The binder covered a largely helical surface of a VOC family protein from Streptomyces, where leucine, valine and alanine side chains lay between charged residues. The binder was a nanobody of 116 residues, numbered here sequentially along the chain rather than by an antibody scheme. All structures and binding effects were computed, and none was measured.

Target sequence: MSWKKTADWYACCLADPAAAHAAWREHGVAVLPLGARFEAVRIPDALAHAAVESSADRAVDLALTLALEGPVIRDARGRNRYALVEPGTGEDWQPRSAVECLGDGTHLGVPDIGRDRVGPGRALYWASTPGPGAYFCRVAAVRLLVRVGRARLAEGAAR

Starting design: QVQLQESGGGLVQAGGSLRLSCAASGNIDSINMMGWYRQAPGKEREFVAGISRGGTNYADSVKGRFTISRDNAKNTVYLQMNSLKPEDTAVYYCAAFTAELLRWYWGQGTQVTVSS

Backbone model:
Amino acid sequence: MSWKKTADWYACCLADPAAAHAAWREHGVAVLPLGARFEAVRIPDALAHAAVESSADRAVDLALTLALEGPVIRDARGRNRYALVEPGTGEDWQPRSAVECLGDGTHLGVPDIGRDRVGPGRALYWASTPGPGAYFCRVAAVRLLVRVGRARLAEGAAR
Amino acid sequence: QVQLQESGGGLVQAGGSLRLSCAASGNIDSINMMGWYRQAPGKEREFVAGISRGGTNYADSVKGRFTISRDNAKNTVYLQMNSLKPEDTAVYYCAAFTAELLRWYWGQGTQVTVSS
Repeated sequence: MSWKKTADWYACCLADPAAAHAAWREHGVAVLPLGARFEAVRIPDALAHAAVESSADRAVDLALTLALEGPVIRDARGRNRYALVEPGTGEDWQPRSAVECLGDGTHLGVPDIGRDRVGPGRALYWASTPGPGAYFCRVAAVRLLVRVGRARLAEGAAR
Repeated sequence: QVQLQESGGGLVQAGGSLRLSCAASGNIDSINMMGWYRQAPGKEREFVAGISRGGTNYADSVKGRFTISRDNAKNTVYLQMNSLKPEDTAVYYCAAFTAELLRWYWGQGTQVTVSS
């Protein structure tokens, strides 16, 4: 179990990594700046559901784990999933898309590494859990997911 | 394409057991996960259990009672259902997911009826 090493990796997003560990202990979520160590593609739940043709949380999250091969955070209240991607991904991302790649100047709530499901007072969780050597989704897979999801949403709307 | 064939459903008394089987054929090399969903009358289809290279997953309502397993040589998955309850009554569907196409394939379903 390498949750400590993984948590330390994310904590290094802050000048004082101890603040991230304290936030996890006290609140279960640490708000971390994006851009330097990772970026995040914000995927609305409706788009993810269309892309994998399911709305059942476990089926969707399993499908995303298999398809994206990297960490995904779900905000169940905000109805978004965040595919974590390598720094610089936003430079080649399509501007003004309904699907944004969040980087410098933005922040993301990052749940405690062991939080892998929705619970009471627990809207943020890992839909796909990170680990050493697996801190990023495959960017090409994320682009494919977005493309397929947008196409399938358009098909459903045309009915 | 992928074809899935379920078998093993039937009528059983509460507390009893059943074993469902699902054989996959067609483009089976593309399958990343196989599993089971169920749909009771008037309800949405819900996830029951899944198996992939990353391991197994279960719905909370069946943990400890149901076990999913796979025979890779036969391209078949099984669902062992123990301690069955009337609320387990549903049509059980075998499912396969292909990440390359982001697509689910479904069997025709097999009825499981648990009498009290």

In the starting model, the binder's CDR1 lay against target L62 and L66, while its framework and CDR2 met target R58 and A59. CDR3 reached from target V52, E53 and A63 across to L145, V148 and R152. A script chose the mutations, which are all in the binder, and each trial was built on and compared with the running best.

## Trial 1: A59L and F97L

Introducing A59L and F97L into the binder greatly decreased its predicted affinity, and the starting design was retained. Binder A59, in CDR2, had only grazed target R58, whereas F97, in CDR3, had rested on the nonpolar side chains of target V52, A63 and L66. The variant could not be placed reliably on the target. Leucine may have filled that patch less well than an aromatic ring, but the two mutations could not be separated.

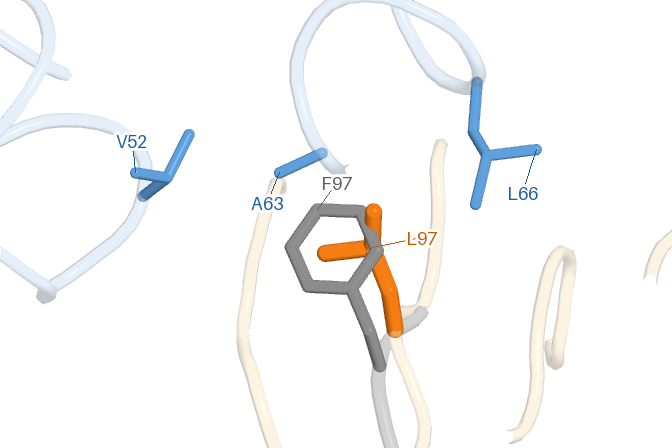
F97L beside target V52, A63 and L66, with the old side chain in gray, the new one in orange and target residues in blue. Throughout, dashed lines are the polar contacts of just the one model drawn; the description keeps to bonds found in a majority of the models.

## Trial 2: L102W

For L102W, the predicted verdict was a large loss. This CDR3 leucine had lain against target L145 and V148, with its backbone hydrogen-bonded to target R152. With tryptophan, no dependable binding pose emerged. Both residues are hydrophobic, so the likely difficulty was that the broad, rigid indole did not fit the space occupied by leucine.

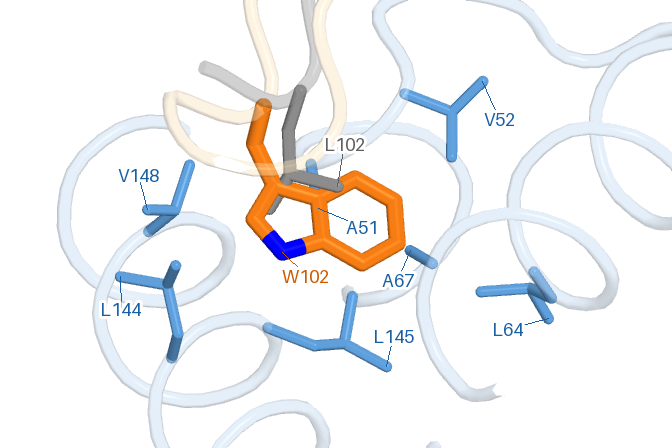
L102W among target residues including V52, A67, L145 and V148.

## Trial 3: T56P and L101E

T56P with L101E gave a better predicted binder, which became the running best. Position 56, in CDR2, had no persistent target contact as either threonine or proline. Position 101, in CDR3, kept its backbone hydrogen bond to target R152, an interaction that does not require a particular side chain. Elsewhere, framework Y37 gained a hydrogen bond to target S54. Proline may have stiffened its loop, and glutamate may have suited an exposed position better than leucine, but neither could be credited alone.

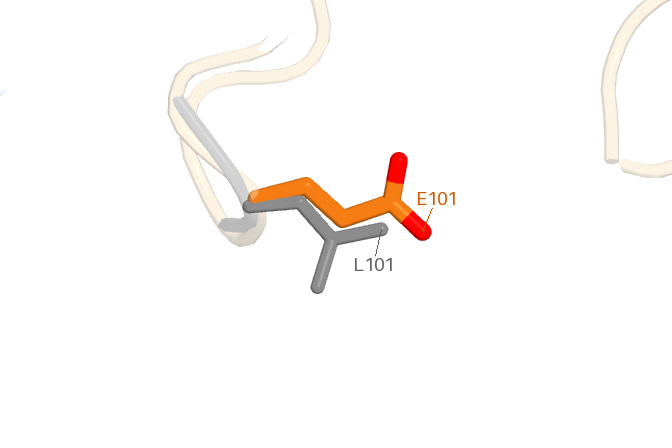
L101E, with no target residue close enough to be drawn.

## Trial 4: N32D

Introducing N32D left the predicted affinity essentially unchanged, and the mutation was not kept. Aspartate, close to asparagine in size and shape, preserved this CDR1 position's contact with target L66. The binder lost the hydrogen bond from Y37 to target S54 and the contact of F97 with target V52, while its K63 no longer lay near the similarly charged target R58. These changes may have offset one another.

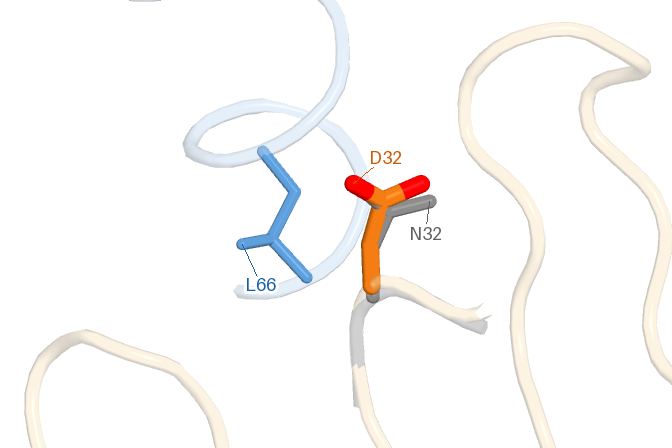
N32D next to target L66.

## Trial 5: F97I

The computed verdict on F97I was a heavy loss. In the running best, the phenylalanine ring covered target V52 and A63, but the isoleucine variant had no well-defined position on the target. Because this mutation stood alone, it showed that hydrophobicity was insufficient here in the model. A shorter, β-branched side chain probably could not reproduce the ring's reach and flat face.

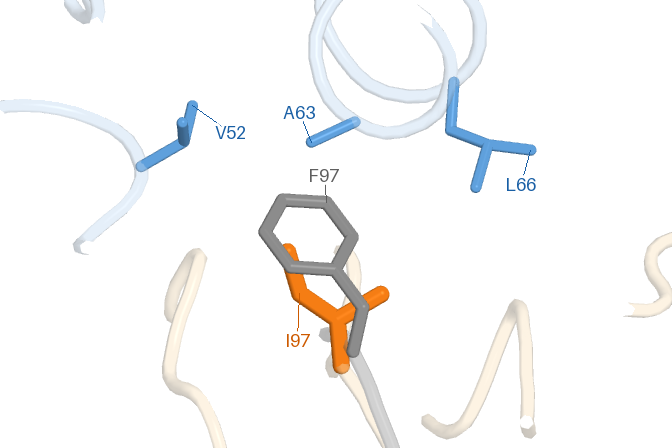
F97I laid onto the earlier design's pose, with target V52, A63 and L66.

## Trial 6: N57I

N57I yielded a stronger predicted binder and was carried forward. In CDR2, asparagine had touched target L62, while isoleucine lay against both L62 and R58. Binder M33 also gained contact with target A63. The improvement came even though target R58 lost its contact with binder F47, its hydrogen bond to the Y58 backbone and its salt bridge with D60. Nonpolar packing against leucine, and presumably the aliphatic stem of arginine, appeared to be worth more than those interactions.

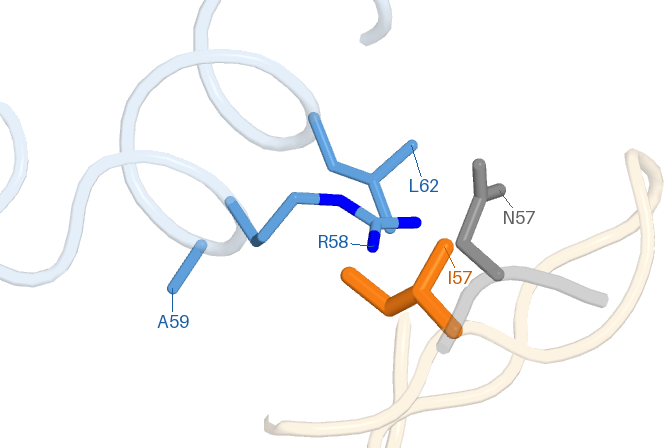
N57I alongside target R58, A59 and L62.

## Trial 7: M33L

Introducing M33L weakened predicted binding, so methionine stayed. This CDR1 residue had spanned target L62, A63 and L66, whereas leucine reached the two leucines but missed A63. Binder F97 also lost contact with target V52, and W104 lost its packing and backbone hydrogen bond with target E53. Binder Y58 and D60 recovered their polar interactions with target R58, without making up the difference. The longer, more flexible methionine probably followed the helix surface more closely.

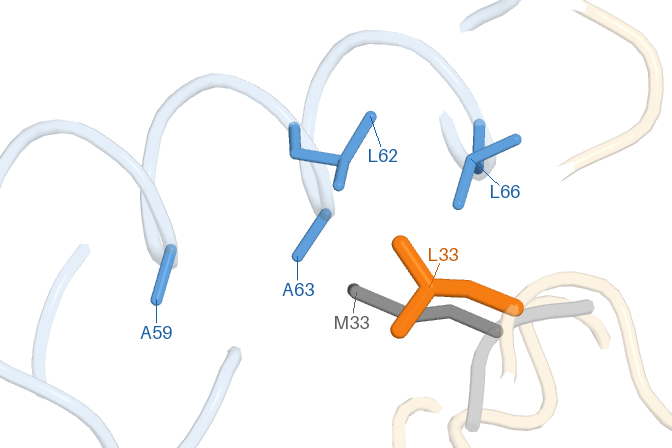
M33L against target A59, L62, A63 and L66.

## Trial 8: N32R and R103E

Together, N32R and R103E registered a predicted loss, and both were discarded. Arginine at position 32 maintained the contact with target L66. In CDR3, R103 had sat near the positive target R152; glutamate turned that repulsion into a salt bridge but now lay near the negative target E53. Between these opposite charges, reversal exchanged one unfavorable neighbor for another. The F97 contact with target V52 and the W104 backbone hydrogen bond to target E53 also disappeared, and either mutation could have been responsible.

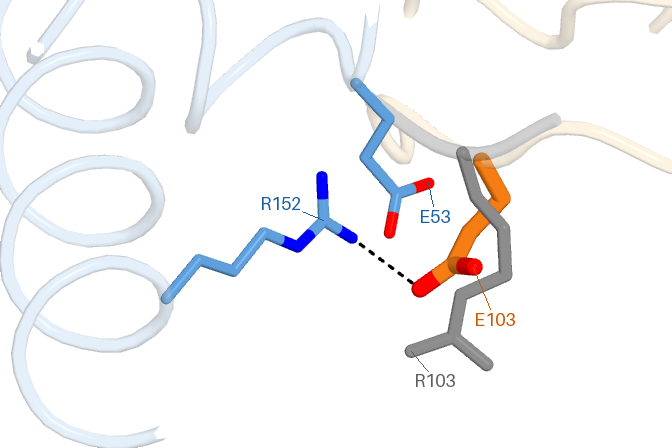
R103E between target E53 and R152.

## Trial 9: I57V and L102A

I57V with L102A made a far poorer predicted binder, and no credible complex was obtained. Both mutations shortened side chains at the interface: I57 had contacted target R58 and L62, and L102 had nestled against target L144, L145 and V148 while its backbone bonded to R152. Alanine removed more nonpolar surface than valine did and was the more plausible cause, although the pairing left this unproven.

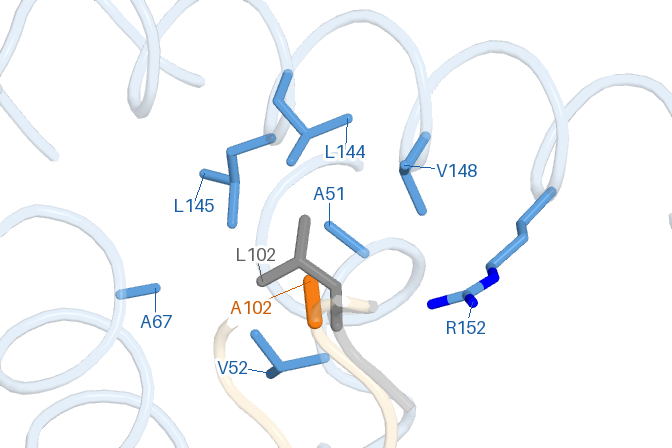
L102A amid target residues including L144, L145, V148 and R152.

## Trial 10: L102W

Introducing L102W, this time into a design containing T56P, N57I and L101E, again sharply reduced predicted affinity. Leucine's packing against target L144, L145 and V148 and its backbone bond to R152 gave way to an unresolved pose. The same result in a second background strengthened the inference that this site had little room for a larger side chain.

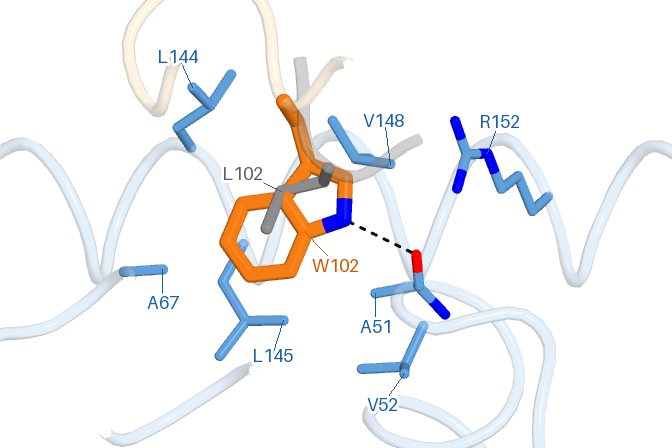
L102W surrounded by target residues including L144, L145, V148 and R152.

## Trial 11: I57A

The predicted verdict for I57A was a loss. Alanine kept no stable contact where isoleucine had met target R58 and L62. The interface also rearranged: binder Y37 exchanged its hydrogen bond to target S54 for packing on target A59, F47 left that alanine, and M33 lost target A63. Binder F97 gained contact with target L66 and R103 formed a salt bridge with target E53, but these did not compensate. With trial 6, this suggested that position 57 needed nonpolar bulk sufficient to reach the helix.

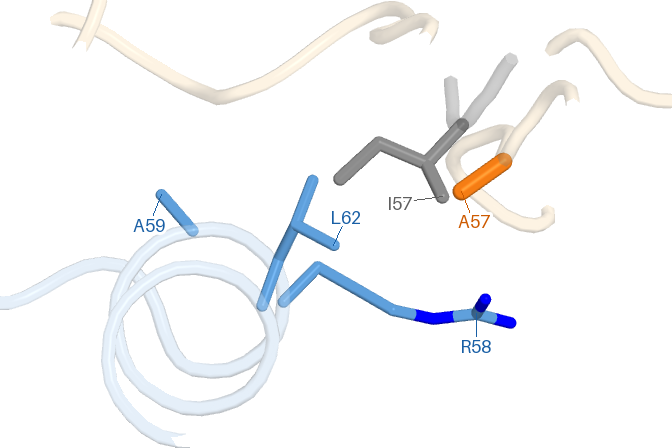
I57A facing target R58, A59 and L62.

## Trial 12: N32L

N32L produced a much weaker predicted binder, although leucine still touched target L66 as asparagine had. Binder M33 lost target A63, Y37 moved from its hydrogen bond with target S54 to packing on target A59, and F47 shifted from target A59 to L62. Similar shifts had accompanied the smaller loss in trial 11, so the contacts did not explain the size of this one. A small polar residue may have better supported the local loop conformation.

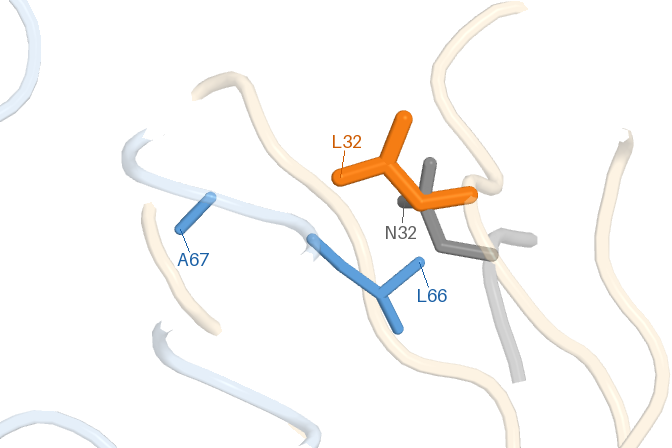
N32L near target L66 and A67.

## Trial 13: F97M

Introducing F97M lowered the predicted affinity substantially. Phenylalanine had packed against target V52 and A63, and the methionine variant could not be positioned with any certainty. Methionine is longer than isoleucine and unbranched, so its failure suggested that the ring's shape and rigidity mattered as well as its reach.

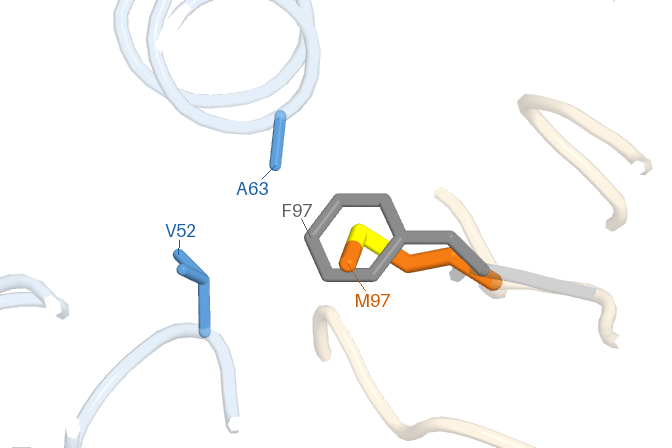
F97M overlaid on the earlier design's pose, beside target V52 and A63.

## Trial 14: F97I

Revisited with N57I in place, F97I again came out as a large predicted loss. The ring's contacts with target V52 and A63 were replaced by no reliable binding arrangement. The added packing in CDR2 evidently could not substitute for phenylalanine in CDR3.

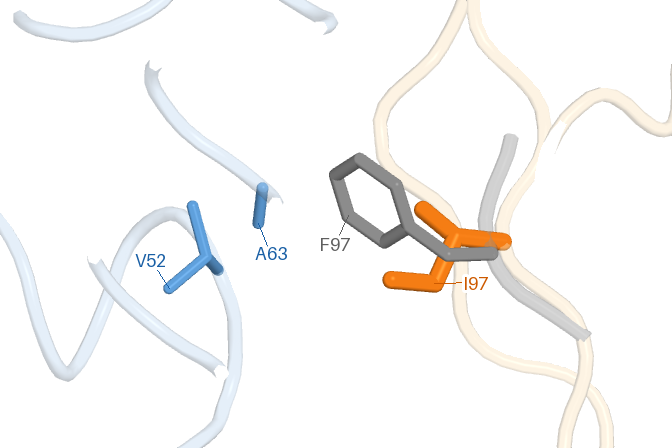
F97I superimposed on the earlier design's pose, with target V52 and A63.

## Trial 15: E100R

E100R gave a better predicted binder and was kept. Both glutamate and arginine at this CDR3 position only brushed target L144, and the only other change was the loss of the W104 backbone hydrogen bond to target E53. The contacts therefore did not account for the gain. An effect on loop conformation or longer-range electrostatics was possible.

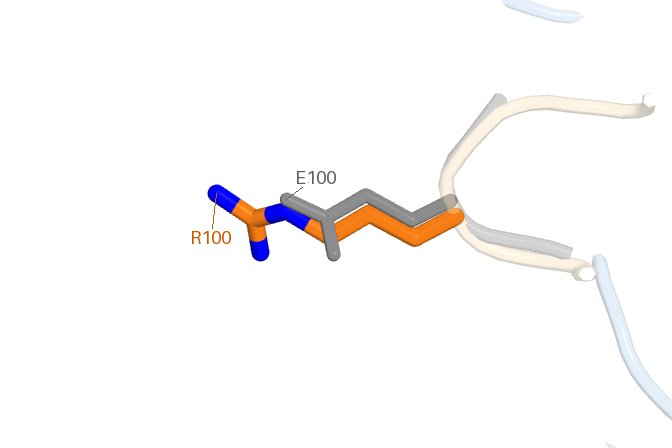
E100R, with no target residue near enough to be shown.

## The resulting design and the target's preferences

The best design overall carried T56P, N57I, E100R and L101E. Its interface was modelled with confidence, and it was predicted to bind far better than the starting design.

Final design: QVQLQESGGGLVQAGGSLRLSCAASGNIDSINMMGWYRQAPGKEREFVAGISRGGPIYADSVKGRFTISRDNAKNTVYLQMNSLKPEDTAVYYCAAFTARELRWYWGQGTQVTVSS

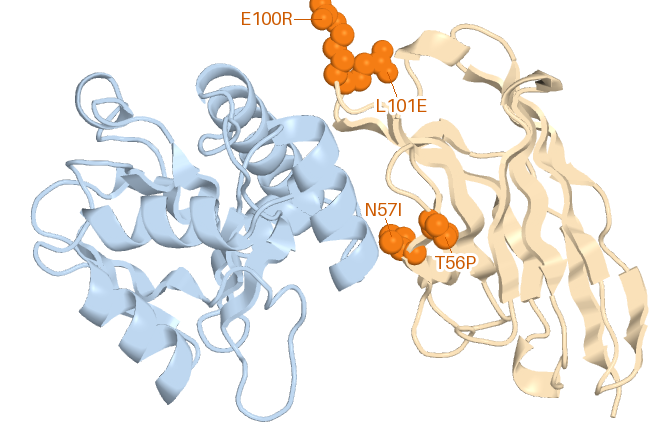
The whole final complex, with the target in pale blue, the binder in pale orange and side chains that differ from the start as orange spheres.

The predictions favored an interface carried by closely fitted nonpolar side chains: an aromatic phenylalanine at binder position 97 over target V52 and A63, and a medium-sized leucine at 102 against target L144, L145 and V148. They also favored a flexible methionine at 33 across target L62, A63 and L66, and a bulky aliphatic isoleucine at 57 against target R58 and L62. Binder A99, on target L66 and A67, and W104, hydrogen-bonded to the backbone of target V52, added contacts but were never varied.

At the margins, the models preferred a small polar residue at binder position 32, arginine over glutamate at 100, and P56 and E101 as a pair. They argued against aliphatic replacements at 97, tryptophan and probably alanine at 102, alanine at 57, and leucine at 32 or 33. They also cautioned against giving up packing for a salt bridge, since every variant that gained one was predicted to bind less well.